Substitutions in a minibinder designed against an Acinetobacter DUF600 protein

The target is a DUF600 family protein from Acinetobacter, possibly a single domain of it. Its site comprises an exposed strand edge, a neighboring helix and a loop near the C-terminus. All structures here are predicted, and each effect on binding is a computed judgment of the modelled interface, not a measurement.

Target sequence: MEDQLNLLNDLAIEIFTLLDGKEHPYRYEYKFNPDEGWAQFGLYFTKNSEMTSVSLNEISFEHLIPLCEKLHQVMNAHTGGDWRKFILDINEKKEVKTNFIYEIQSCMDEFND

Starting binder, 73 residues: QNPNDFVMLSPKAREAFIKSLEKIDKDDKEEVKSLLSILKNAKEGIVRLSDLKAIMRILEKNGFLPDPLKKNQ

Folding the sequences together gives this model.
């Protein structure tokens, strides 16, 4: 439990660092499928009242991804739960909200639209 | 699912996509060249979801992958 809270705090600090100067709210989405061998993620801020994604040329995800992997390991060890996606929202008051989703995820669901 | 999302590919998956794209002959040559450049320059194997979709569509069109839209039907 304490390790989970520390990891969530580390994630929030990294997001604040990556998005310094950007308008709130911030959102980070991370999902993965270990059987298919991929991870999918998005980092967002607000621009002109619209949720706006970051550019690969502006930031690096090298610190966020290991934190997400550790978070999953710690939560699985503590609760036995095996979430496959989480959403982290940070509002203008720097309040962090999380949502964990346990359904198996697909990278290519967009093609089924 | 935001088309501006990112996907991290394992080194094995990234190399497999590169090798398959390199086998495509003259059809779609400019798009293949662009997608190869994206894969080869992808730091940590990270690409945009839209680029991965384009890679998979072009590979399927050329007989290298099953239609991903049909796998889940």
């Amino acid at each position: 439990m304490e390790d989970q809270l520390n990891l969530l705090n580390d994630l929030a600090i990294e997001i604040f660092t990556l998005l310094d100067g950007k308008e709130h709210p911030y959102r980070y989405e991370y999902k993965f499928n270990p059987d298919e061998g991929w991870a999918q993620f998005g980092l967002y801020f607000t621009k002109n009242s619209e949720m706006t994604s970051v550019s690969l040329n502006e930031i690096s995800f090298e610190h966020l991804i290991p934190l997400c992997e550790k978070l999953h390991q710690v939560m699985n060890a503590h609760t036995g739960g095996d979430w496959r996606k989480f959403i982290l929202d940070i509002n203008e008051k720097k309040e962090v909200k999380t949502n964990f989703i346990y359904e198996i995820q697909s990278c290519m669901d967009e093609f089924n639209d | 699912q935001n088309p501006n999302d990112f996907v991290m590919l394992s080194p094995k998956a990234r190399e497999a996509f590169i090798k398959s794209l390199e086998k495509i002959d003259k059809d779609d040559k400019e798009e293949v060249k662009s997608l190869l450049s994206i894969l080869k320059n992808a730091k940590e194997g990270i690409v945009r979801l839209s680029d991965l979709k384009a890679i998979m569509r072009i590979l399927e069109k050329n007989g290298f992958l099953p239609d991903p839209l049909k796998k889940n039907q």

In the starting model, the binder's first strand pairs with the target's, with backbone hydrogen bonds from binder F6 to target F41 and from binder M8 to target A39. The binder's third helix lies against the target loop at M108, E110 and F111. Every substitution is in the binder, and each variant is compared with the baseline, the best design up to that point.

With V7→L and E44→Y, predicted affinity falls. In the baseline, V7 sits in the pairing strand against target Q40 and C107, while loop residue E44 rests on target E62. The variant has no reliable pose. Both replacements are larger and may crowd the site, but their effects cannot be separated.

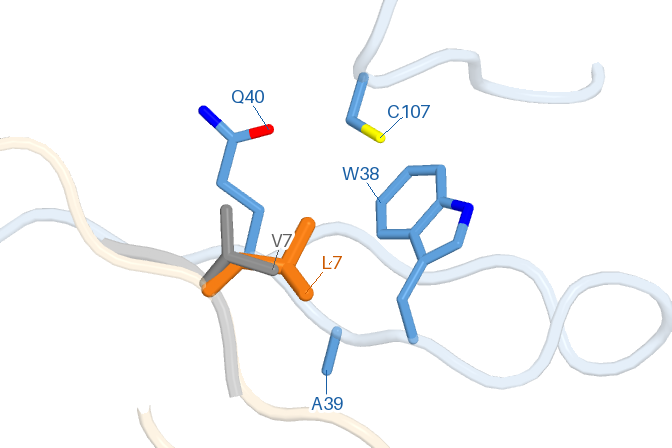
V7→L near target W38, A39, Q40 and C107, with the old side chain in gray, the new one in orange and target residues in blue. Throughout, dashed lines are the polar contacts of just the one model drawn; the discussion ignores those that don't recur across predictions.

Combining L49→N with N72→S weakens the modelled interaction. L49, in the third helix, lies against target E110, whereas loop residue N72 makes no lasting contact. No dependable complex emerges. Losing the nonpolar leucine is the more obvious suspect, although it is not tested alone here.

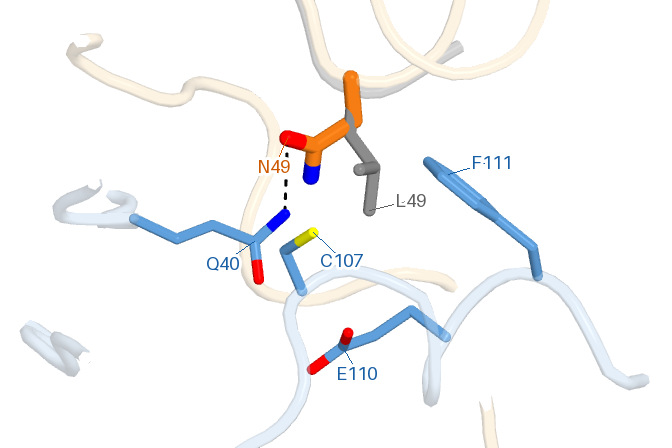
L49→N beside target Q40, C107, E110 and F111.

The variant carrying L49→F and M56→F comes out behind in the prediction. These helix positions originally meet target E110 and M108, respectively, and with both changed the binder's placement becomes uncertain. Rigid rings may fit poorly where aliphatic chains lay.

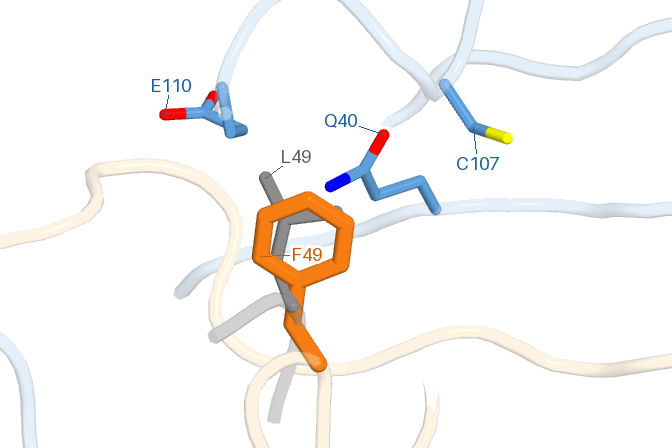
L49→F with target Q40, C107 and E110.

E44→D together with L49→F is disfavored by the calculation. Aspartate keeps the charge but shortens the side chain that reached target E62, and phenylalanine again adds bulk by target E110. The pose is unresolved. Suspicion falls on L49→F, shared with the previous variant, without isolating it.

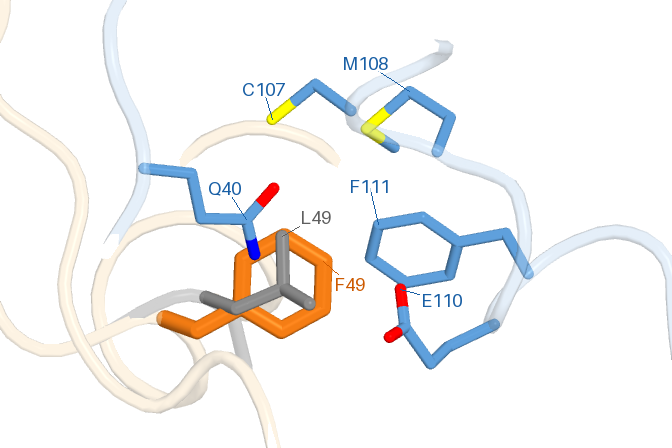
L49→F among target Q40, C107, M108, E110 and F111.

Q1→D leaves predicted affinity about the same. The terminal glutamine only grazes the target. Aspartate forms a salt bridge with target K31 and hydrogen bonds to Q40 and the D109 backbone, and binder R48 gains contact with target L56. However, the new carboxylate lies near the like charge of target D109, which may offset these gains. Q1 is retained.

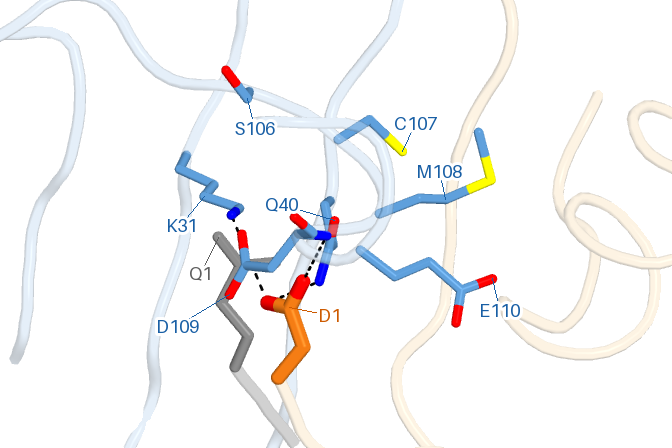
Q1→D with target K31, Q40 and the stretch from S106 to E110.

R48→I with M56→I makes little difference to predicted binding. R48, in the second strand, brushes target S55, and its replacement has no consistent contact. I56 keeps target M108 and adds F111, but the pose shifts, separating binder V7 from target C107 and binder R57 from target F111. Gains and losses may cancel, and neither substitution is kept.

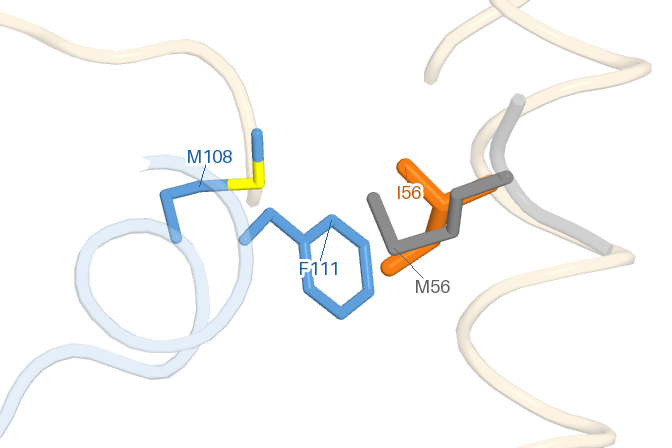
M56→I next to target M108 and F111.

Predicted binding is weaker with N2→Q and F6→H. N2, in the N-terminal loop, lies on target Y44, and the F6 ring sits against target F41, L56 and F61. The variant cannot be placed with confidence, so there are no new contacts to show whether the longer amide or the more polar ring is responsible.

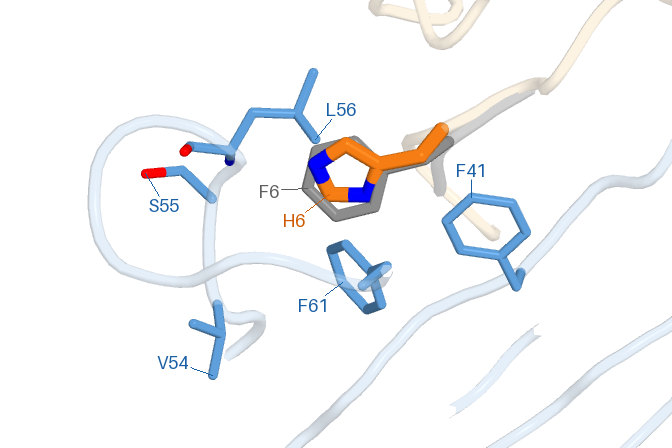
F6→H near target F41, V54, S55, L56 and F61.

L49→F alone lowers predicted affinity. The leucine's contact with target E110 gives way to an uncertain pose, as in both pairs containing this substitution. The ring is therefore sufficient to set the design back, probably because it is too bulky for this spot.

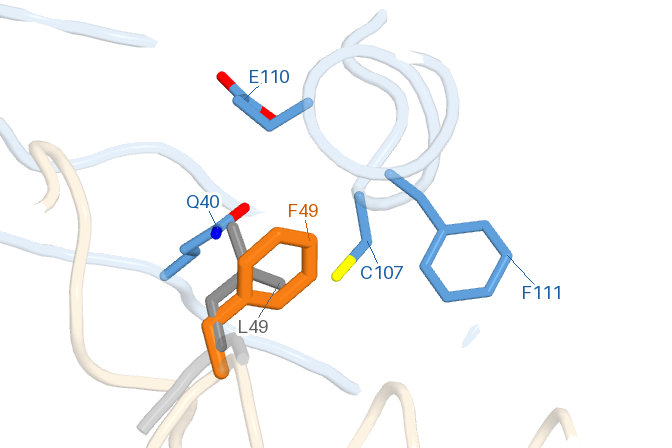
L49→F with target Q40, C107, E110 and F111.

F6→N comes out about level in the prediction. Asparagine preserves the strand pairing and the contacts with target F41 and L56, and adds a hydrogen bond to the F41 backbone. It no longer reaches target F61, and binder R57 leaves target F111. The ring appears dispensable, but the baseline is unchanged.

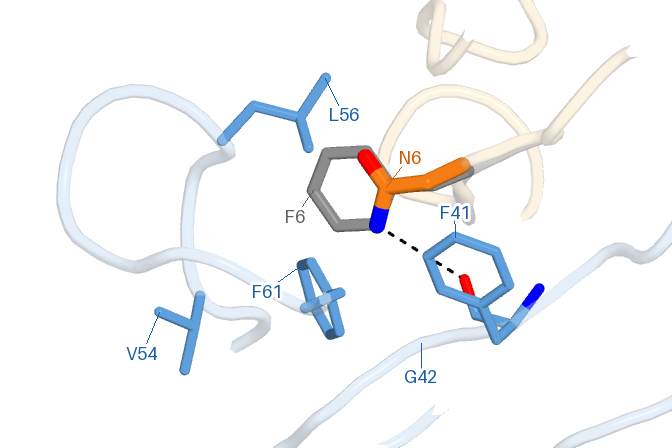
F6→N beside target F41, G42, V54, L56 and F61.

The modelled interaction gets weaker with V7→P. Valine lay against target Q40 and C107, and the proline variant has no trustworthy pose. Proline lacks an amide hydrogen and constrains the backbone, so it plausibly distorts the strand between the paired positions 6 and 8.

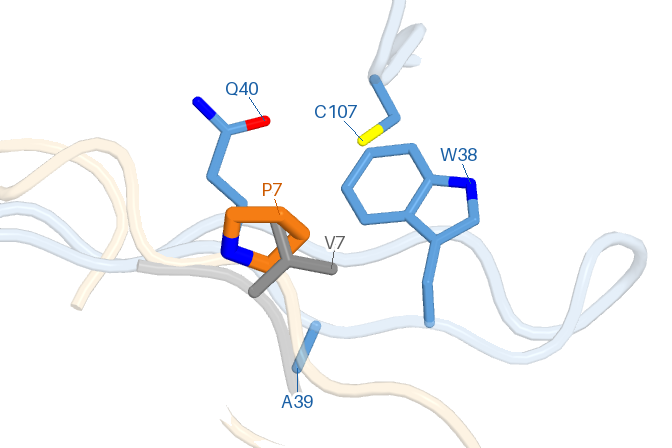
V7→P, with the variant laid onto the earlier design's pose, near target W38, A39, Q40 and C107.

The calculation disfavors V7→E combined with E44→L. One puts a charge where valine met target Q40 and C107, and the other removes a charge beside target E62. No clear pose results. Neither is isolated, but every replacement of V7 has accompanied a setback, consistent with a preference for its compact, strand-forming side chain.

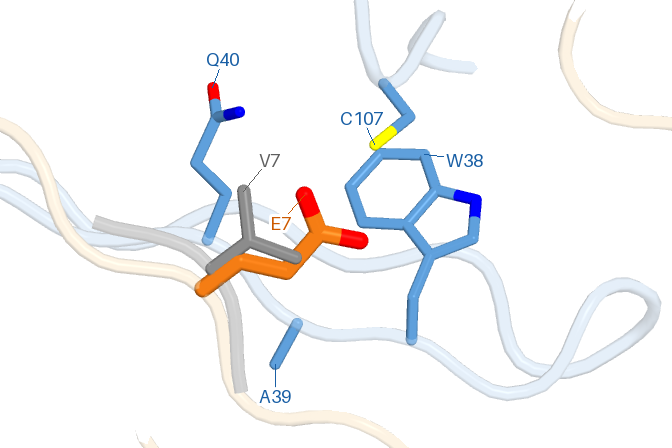
V7→E with target W38, A39, Q40 and C107.

Predicted affinity holds roughly steady with F6→Q. Glutamine keeps the backbone pairing and still reaches target F41, L56 and F61. Elsewhere, binder S10 hydrogen-bonds to the target G37 backbone, binder R57 forms a salt bridge with target E110, and binder Q1 meets target D109, while binder K53 loses target F111. These changes bring no net advantage, and F6 stays.

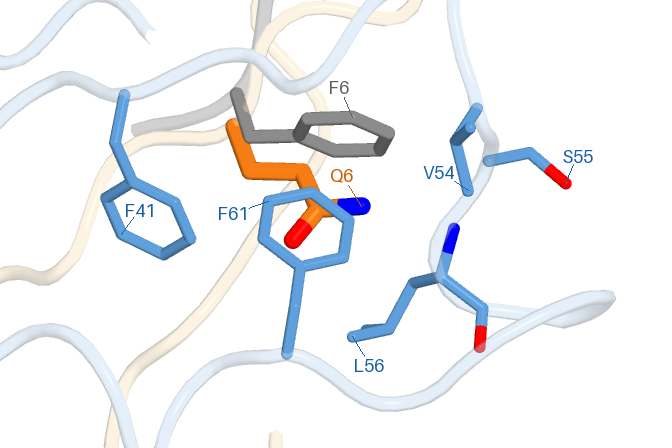
F6→Q near target F41, V54, S55, L56 and F61.

With F6→D, predicted affinity rises. Aspartate maintains the pairing and touches target F41 and L56, but not F61. Binder S10 gains a hydrogen bond to the target G37 backbone, and binder V7 loses target C107. The contacts do not explain the gain, since asparagine touches the same residues and the glutamine variant also has the S10 bond. This variant becomes the baseline.

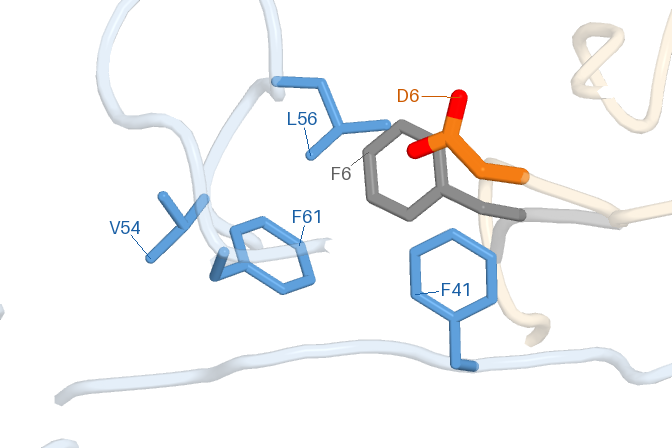
F6→D beside target F41, V54, L56 and F61.

I46→G falls behind this baseline in the prediction. I46 extends from the second strand onto target F41 and E62, whereas glycine only skims target L56. New contacts from binder V7 to target C107 and binder R48 to target S55 do not compensate. Removing the side chain probably uncovers nonpolar surface and may loosen the strand.

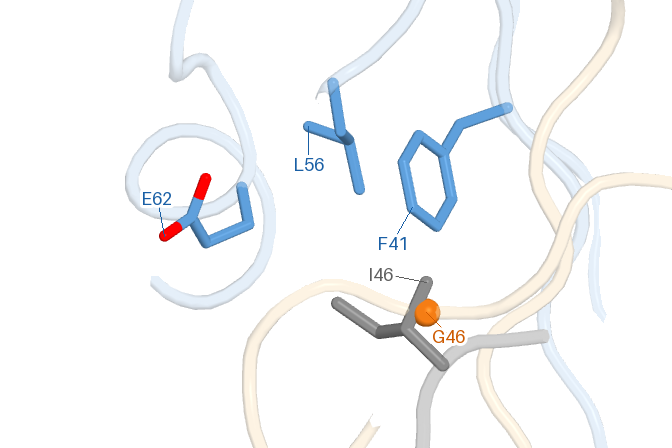
I46→G with target F41, L56 and E62.

M56→L strengthens the modelled interaction. In the current baseline, methionine touches target M108 and F111, while leucine touches C107 and F111. Binder L65 now covers target M108 and binder L69 reaches target C107. Binder K53 gains a salt bridge with target E110 but loses F111. Leucine seems to let more nonpolar side chains gather around this loop, and it is carried forward.

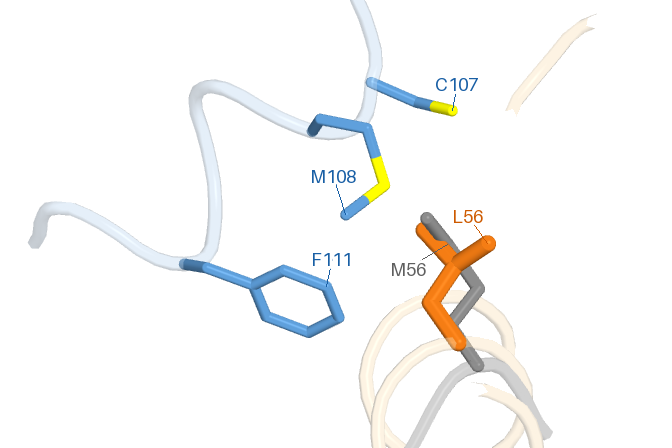
M56→L against target C107, M108 and F111.

Predicted binding is stronger with M8→R and L52→F. Arginine preserves methionine's backbone pairing with target A39 and its contact with I65, and its charged tip adds a salt bridge to target E69. In the third helix, L52 had no persistent contact, whereas phenylalanine reaches target W38 and C107. Either or both could account for the gain, and both are kept.

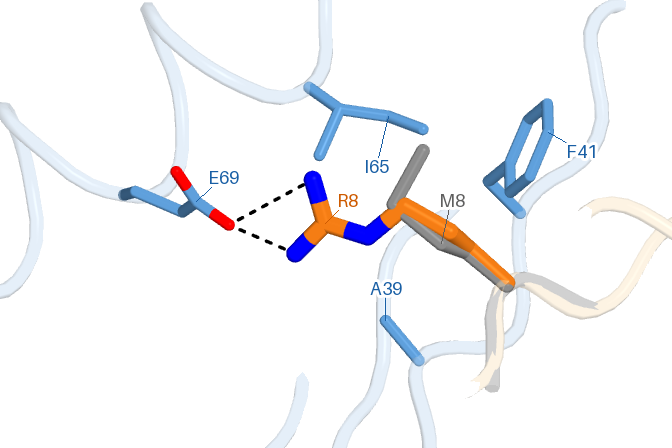
M8→R with target A39, F41, I65 and E69.

The best design overall carries F6→D, M8→R, L52→F and M56→L. It comes out far ahead of the start in the prediction, with a confidently modelled interface.

Final binder: QNPNDDVRLSPKAREAFIKSLEKIDKDDKEEVKSLLSILKNAKEGIVRLSDFKAILRILEKNGFLPDPLKKNQ

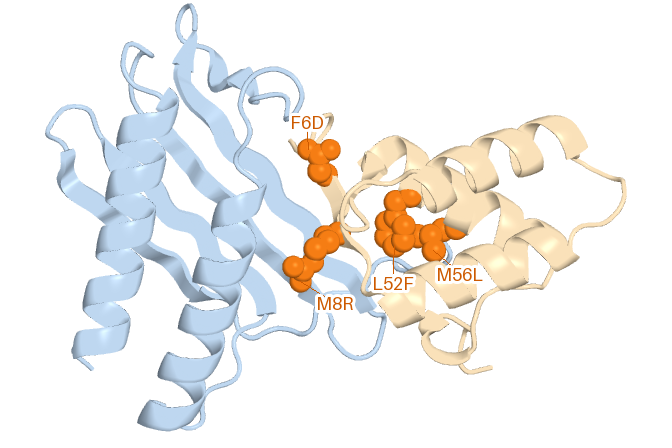
The whole final complex, with the target in pale blue, the binder in pale orange and side chains that differ from the start as orange spheres.

The predictions favor a binder whose positions 6 to 8 pair with the target backbone at F41 and A39, with S10 extending the pairing to target G37. Aspartate does best among the residues tried at 6, for reasons that remain unclear, and valine is the safe choice at 7. Position 46 needs a side chain, such as isoleucine, to cover target F41. Around target C107, M108 and F111, the calculation favors nonpolar packing from leucine at 56, supported by binder L65 and L69. Arginine at 8, reaching target E69, and phenylalanine at 52, against target W38, are favored as a pair. The predictions argue against proline at 7, glycine at 46 and phenylalanine in place of leucine at 49, and show no benefit from extra polar contacts at position 1.